A glutamate on one of the target's helices faces a ring of hydroxyl groups from a nanobody's CDR2 loop. The target is a DUF7296 domain-containing protein from Paracoccus sulfuroxidans.

Target sequence: MMFYTFNQNNTGGAFDLTEALTHFVIVEAESADEANAKLIALGGYFDGCSIGRDCWCCGDRWYPAREGEGSDAPEVYDRHPRDYDAGEYSKRWMPAGKEIVVHHEGKPAEWF

Starting nanobody: EVQLVESGGGLVQAGGSLRLSCAASGSTLSFKIMGWYRQAPGKQRVVVASITSSGSTYYSNSVKGRFTISRDNAKNTVYLQMNSLKPEDTAVYYCWLLDSSDRIYWGQGTQVTVSS

The two are predicted to dock like this:
């Protein structure tokens, strides 16, 4: 099992924030393919401009993870999410304290 | 270039069943994920079900237990068995595919209408 990080774009000037989706969404999976399928199941989507969900001027909100991009632990910019102060990055784009979610296999999700 | 062709849509009474098919054509096709989205009038296109190259399946909560996605790798075809259909399942159903080069393809859509 590896961890795959999805960094959504702020298409249309905002992030798509739900119970399952934050600025950075980290998914534990056996492969990039499984991670991509899990992101879709959580409410993400690819090819957003082509299907009318994202603006061409801002580009797609989500991009697929590639094989080889997994890490042994949850990471954003080479640091574990627990090691960041709340709102340390992306403060201008998100409410404080809702920047990272980690979706574990077989365990409850964690928010940072 | 890959082409996706959906079939099996139509009109069905609530409680009924339909089976959608999506055939992918392309001489060197290698897919990572295939699946189904649907779009009801005035709503966004949302996921229904996905199947990976390893055979793992994923379902939206609204269809879990009622719909089954499967595939036939020899025919490059994905199926969606839809049981216990409800009027809220009425939508255009789109097949989609993510290939090994991270390219995404969409079918033309097939209408499913569930009447009471």
């Amino acid at each position: 099992m590896m961890f795959y990080t999805f960094n959504q774009n702020n298409t249309g000037g905002a992030f798509d924030l739900t119970e399952a989706l934050t600025h950075f969404v980290i998914v534990e999976a056996e492969s990039a393919d499984e991670a991509n399928a899990k992101l879709i199941a959580l409410g993400g989507y690819f090819d957003g401009c082509s299907i009318g969900r994202d603006c061409w001027c801002c580009g797609d909100r989500w991009y697929p993870a590639r094989e080889g991009e997994g890490s042994d632990a949850p990471e954003v910019y080479d640091r574990h999410p627990r090691d960041y102060d709340a709102g340390e990055y992306s403060k201008r784009w998100m409410p404080a304290g809702k920047e990272i979610v980690v979706h574990h296999e077989g365990k409850p999700a964690e928010w940072f | 270039e890959v082409q996706l062709v959906e079939s099996g849509g139509g009109l069905v009474q609530a409680g009924g069943s339909l089976r959608l098919s999506c055939a992918a054509s392309g001489s060197t096709l290698s897919f990572k994920i295939m699946g189904w989205y649907r779009q009801a009038p005035g709503k966004q296109r949302v996921v229904v079900a996905s199947i990976t190259s390893s055979g793992s399946t994923y379902y939206s909560n609204s269809v879990k237990g009622r719909f089954t996605i499967s595939r036939d790798n020899a025919k490059n075809t994905v199926y969606l068995q839809m049981n216990s259909l409800k009027p809220e399942d009425t939508a255009v159903y789109y097949c989609w595919l993510l290939d090994s080069s991270d390219r995404i393809y969409w079918g033309q859509g097939t209408q499913v209408t569930v009447s009471s």

That glutamate is E34, with each chain numbered sequentially and no antibody scheme applied. Nothing here is measured: structures and binding outcomes alike are computed. Each mutant is compared with the template, the best design so far.

Q: Is the mutant with I to N at position 33 predicted to bind the target more strongly?

A: No, it appears to bind far more weakly. In CDR1, I33 rests against the target's helical N36 and A37. The mutant cannot be placed reliably, so its contacts are unknown, but a polar amide probably suits alanine's methyl group poorly.

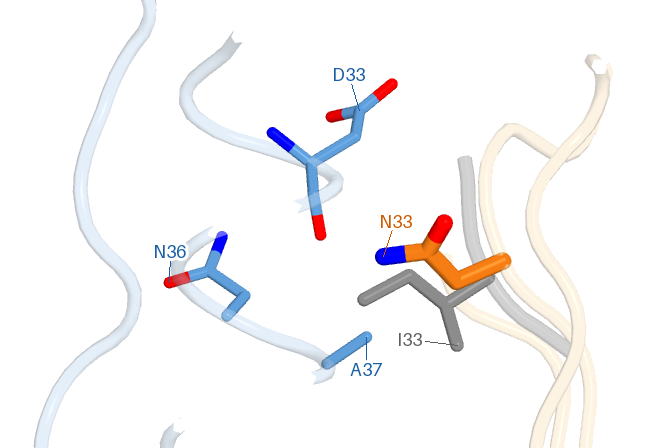
I to N at position 33, overlaid on the template's pose, with the old side chain gray, the new one orange and target D33, N36 and A37 blue. In every panel, a dashed line is a polar contact in that particular model; the text goes by what most predictions agree on, which may be fewer bonds.

Q: Suppose K to E at position 32 and L to F at position 98 were introduced. What would happen to binding?

A: It would probably weaken sharply. The binder's K32 lies against target D33, and L98 in CDR3 against target P64. Glutamate could repel the aspartate and phenylalanine could crowd the proline, but the pose is uncertain and neither replacement is tested alone.

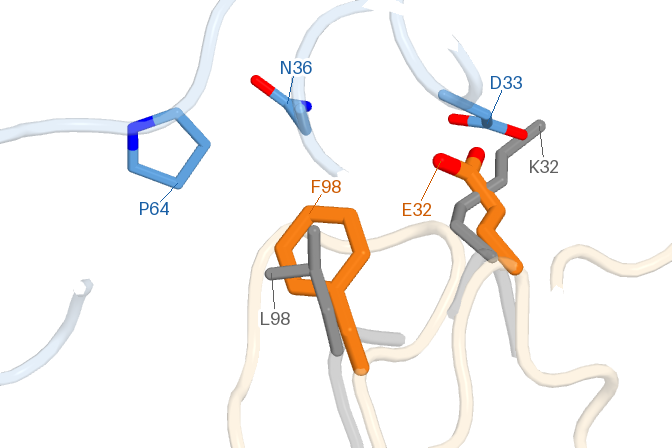
K to E at position 32 and L to F at position 98, overlaid on the template's pose near target D33 and P64.

Q: Might S to V at position 56 make this a weaker binder?

A: Yes, much weaker by prediction. S56 in CDR2 hydrogen-bonds to target E34. No dependable pose emerges, though valine cannot make that bond and may force a branched, greasy group against the charge.

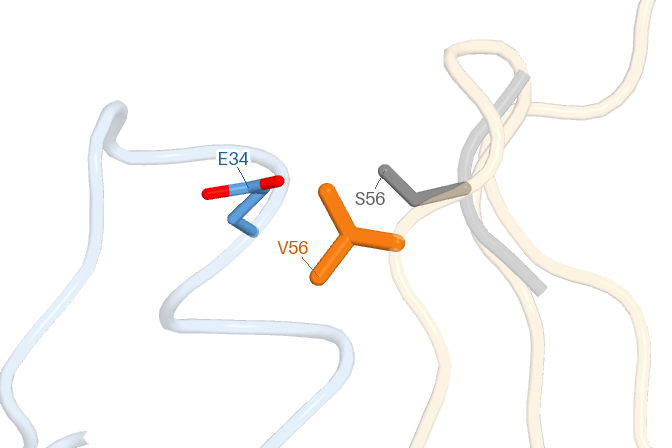
S to V at position 56, beside target E34.

Q: Is the mutant with W to L at position 96 predicted to bind more strongly?

A: No, far more weakly. W96 in CDR3 covers the target's helical I40. Leucine is also hydrophobic, but perhaps too small to stand in for the broad ring, and the modelled complex becomes unreliable.

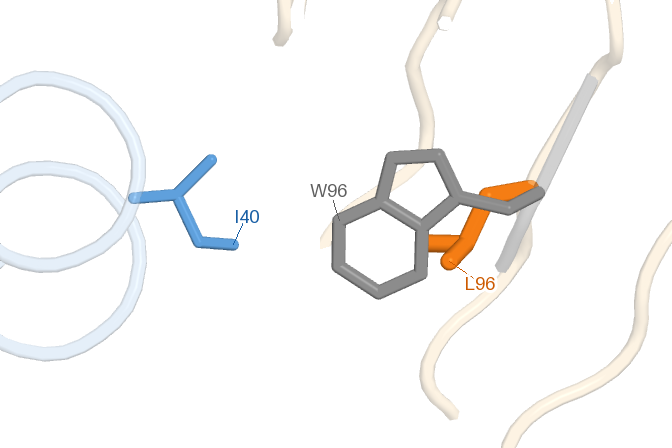
W to L at position 96, overlaid on the template's pose near target I40.

Q: Suppose we introduce I to T at position 33 and T to D at position 52. What happens?

A: Binding would likely fall steeply. The binder's I33 meets target N36 and A37, while T52 in CDR2 touches and hydrogen-bonds to E34. Lost hydrocarbon at 33 or like charges at 52 could be responsible, and no trustworthy pose helps decide.

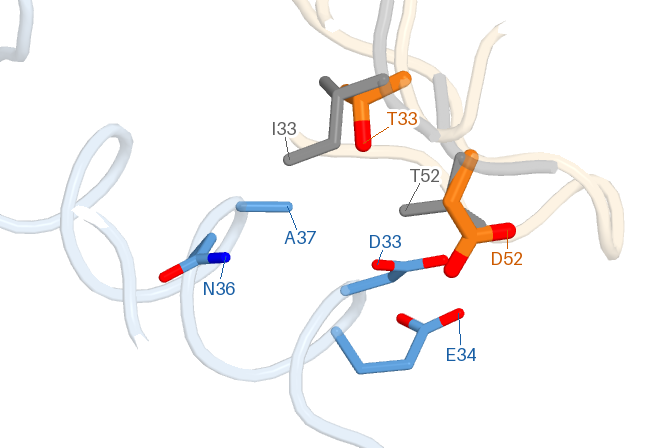
I to T at position 33 and T to D at position 52, overlaid on the template's pose near target E34, N36 and A37.

Q: Could you tell me whether Y to T at position 58 weakens binding?

A: Yes, greatly, in the prediction. Y58 in CDR2 lays its ring along target A37, K38 and A41 and hydrogen-bonds to E34. The mutant's placement is unclear, but threonine probably lacks the reach for both jobs, despite keeping a hydroxyl.

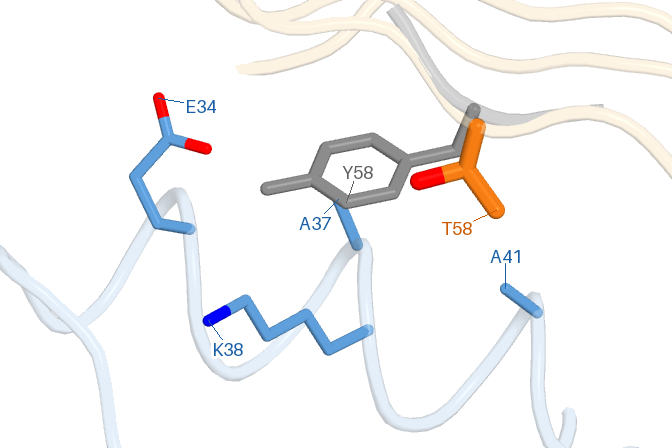
Y to T at position 58, overlaid on the template's pose near target E34, A37, K38 and A41.

Q: Is the mutant with I to R at position 104 expected to bind more strongly?

A: No, much more weakly. I104 in CDR3 nestles against F46 and D47 in a target loop. Arginine might pair with the aspartate, yet no convincing pose results, suggesting that a compact side chain against the phenylalanine matters more.

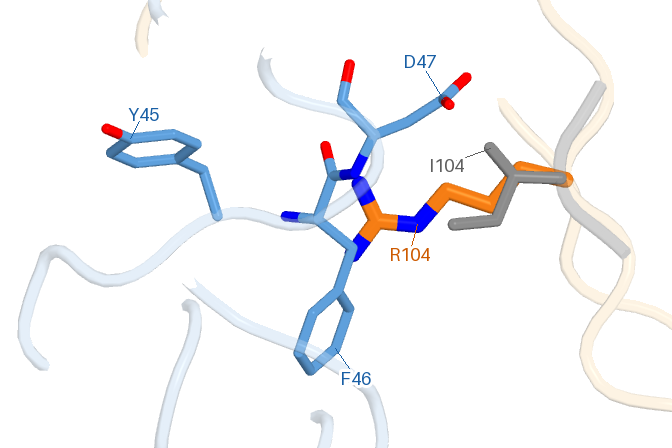
I to R at position 104, overlaid on the template's pose near target F46 and D47.

Q: Suppose the binder carried I to Q at position 33 and S to N at position 54. How would it fare?

A: It would probably bind far less well. In the template, I33 contacts target N36 and A37, and S54 in CDR2 hydrogen-bonds to E34. The new contacts are unresolved. Another polar residue at 33 fits the earlier pattern, although the replacement at 54 may contribute.

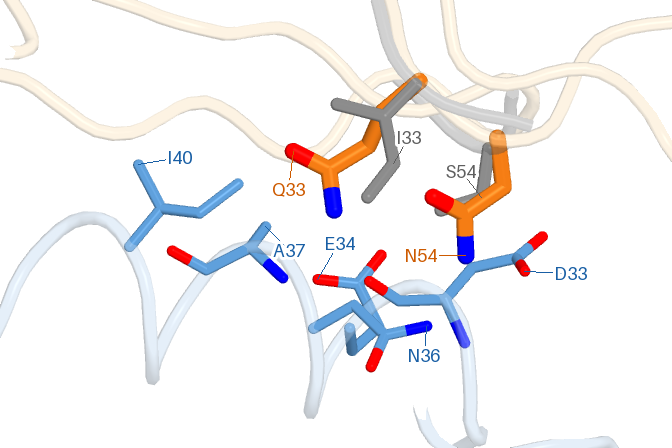
I to Q at position 33 and S to N at position 54, overlaid on the template's pose near target E34, N36 and A37.

Q: I wonder whether I to L at position 104 makes a weaker binder?

A: Yes, the prediction is far weaker, with no settled pose. Leucine matches isoleucine in size and greasiness but branches farther from the backbone. The fit against target F46 and D47 may depend on shape, though the contacts do not explain so large a loss.

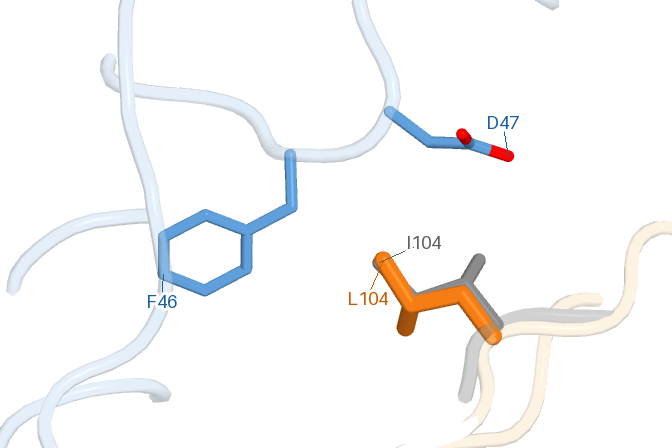
I to L at position 104, overlaid on the template's pose near target F46 and D47.

Q: Is the mutant with K to H at position 32 and S to R at position 56 predicted to bind more strongly?

A: No, it appears far weaker, and its position is uncertain. Histidine gives up most of K32's positive charge beside target D33. Arginine complements target E34 in charge, but may be too large for the place S56 occupies. Either could be the cause.

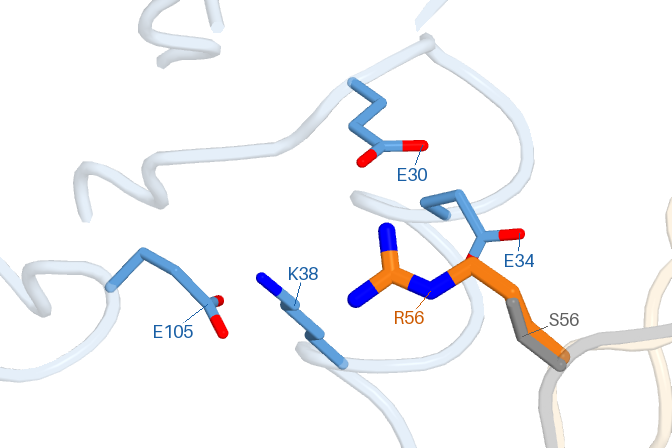
S to R at position 56, overlaid on the template's pose near target E34 and K38.

Q: Suppose S to Y at position 56 came with I to M at position 104. What would binding do?

A: It would likely drop heavily. A bulky ring replaces the serine bonded to target E34, and a flexible chain replaces the isoleucine against F46 and D47. No reliable pose is found, and both positions have already proved sensitive on their own.

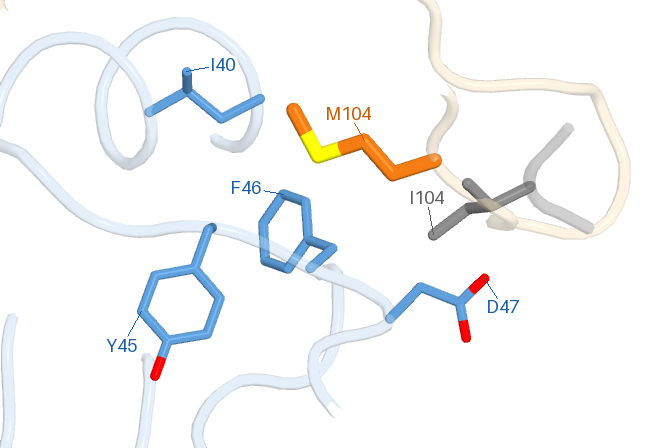
I to M at position 104, beside target F46 and D47.

Q: Might K to R at position 32, together with T to I at position 52, weaken the binder?

A: Not weaker; it is predicted to be stronger. R32 keeps lysine's contact with target D33, adding a salt bridge to it and a hydrogen bond to the backbone of A65. I52 gives up threonine's hydrogen bond to E34 but lies against both D33 and E34. The binder's I33 shifts from target A37 to D33, and S54 and S56 lose their bonds to E34.

Those bonds are evidently dispensable here, so the earlier losses at 56 may owe more to crowding. Neither replacement can claim the gain alone, and both enter the template.

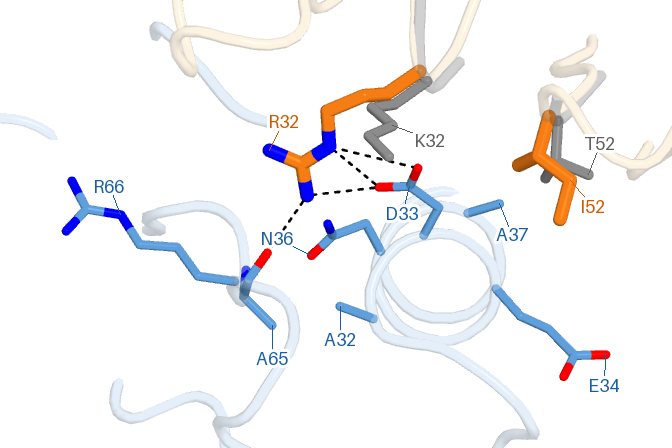
K to R at position 32 and T to I at position 52, beside target D33, E34 and A65.

Q: Is the mutant with I to N at position 52 and Y to R at position 58 predicted to bind more strongly?

A: No, far more weakly, and it cannot be placed with confidence. It trades away both the isoleucine against target D33 and E34 and the ring along A37 and K38. Arginine might also repel K38, though the two replacements cannot be separated.

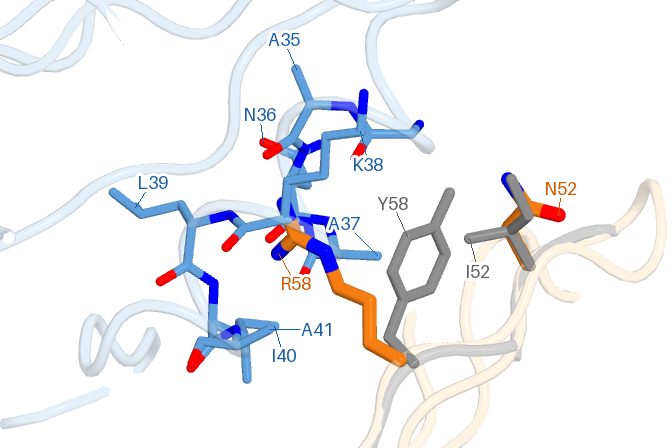
I to N at position 52 and Y to R at position 58, overlaid on the template's pose near target E34, A37 and K38.

Q: Suppose I to R at position 104 were introduced into this newer template. What would happen?

A: Binding would probably weaken severely, again without a dependable pose. The changes in CDR1 and CDR2 do not seem to make up for losing isoleucine against target F46 and D47.

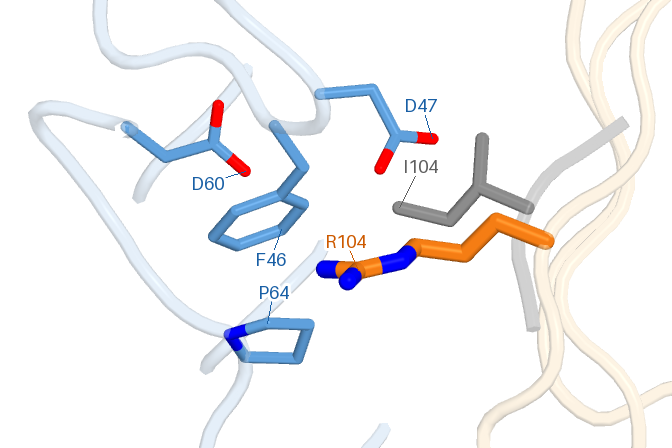
I to R at position 104, beside target F46 and D47.

Q: Can you tell me if D to Y at position 102 makes a weaker binder?

A: No, a stronger one by prediction. D102 in CDR3 forms a salt bridge with R66 in a target loop. Y102 instead lies against R66 and hydrogen-bonds to the backbone of E67. Aromatic rings often pair well with arginine, and this may outweigh an exposed charge pair.

Elsewhere, the binder's I33 returns from D33 to A37, S53 gains a hydrogen bond to D33, and R32 loses its bond to A65. Y102 joins the template.

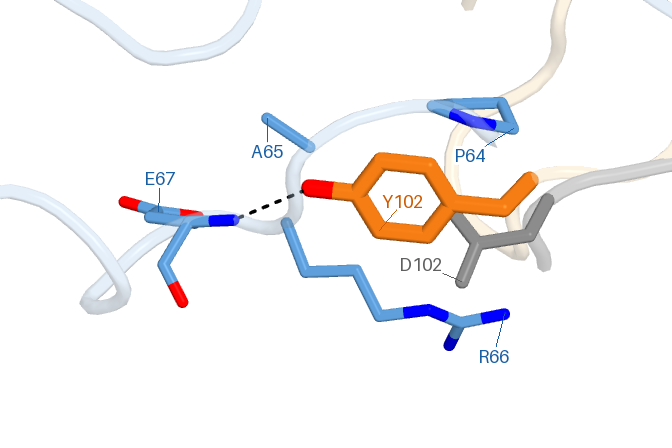
D to Y at position 102, beside target R66 and E67.

Q: Is the mutant with R to T at position 32 predicted to bind more strongly?

A: No, it appears to bind more weakly. Threonine still touches target D33 but cannot form the salt bridge, and the binder's Y58 loses its hydrogen bond to E34. Arginine's charge and reach probably both help, and the template keeps it.

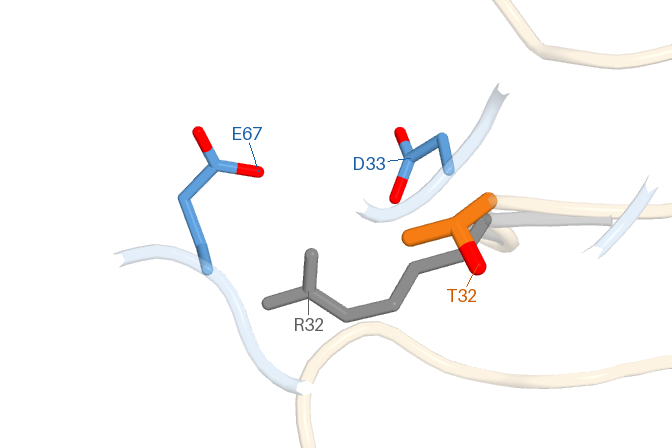
R to T at position 32, with target D33 and E67.

The best design carries R32, I52 and Y102. It is predicted to bind far better than the start, with a confidently modelled interface.

Final nanobody: EVQLVESGGGLVQAGGSLRLSCAASGSTLSFRIMGWYRQAPGKQRVVVASIISSGSTYYSNSVKGRFTISRDNAKNTVYLQMNSLKPEDTAVYYCWLLDSSYRIYWGQGTQVTVSS

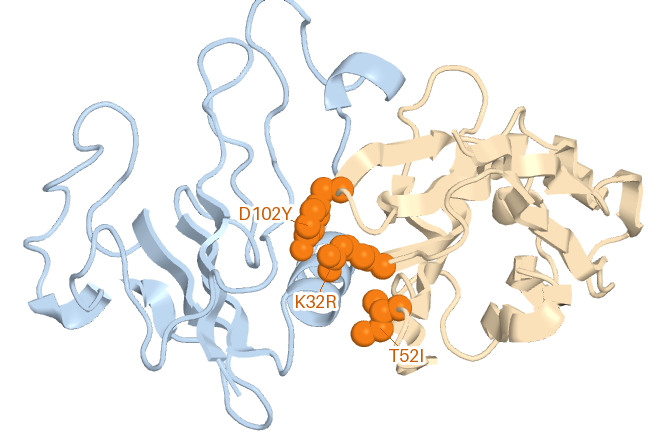
The final complex, with the target pale blue, the binder pale orange and the changed side chains as orange spheres.

Along the target's helix, the predictions favor binder R32 paired with D33, hydrophobic I33 against N36 and A37, and large rings at 58 and 96 over A37, K38 and I40. Isoleucine at 52 suits D33 and E34, though it is tested only alongside R32. On the target's loops, they favor tyrosine at 102 against R66 and specifically isoleucine at 104 against F46 and D47. L98 on target P64 and the framework contacts with I40, D47, I51 and R53 complete the interface.

They disfavor polar residues at 33, smaller ones at 58 and 96, larger ones at 56, and arginine at 104. Charge pairing appears useful at target D33, but elsewhere a closely fitting side chain seems to count for more.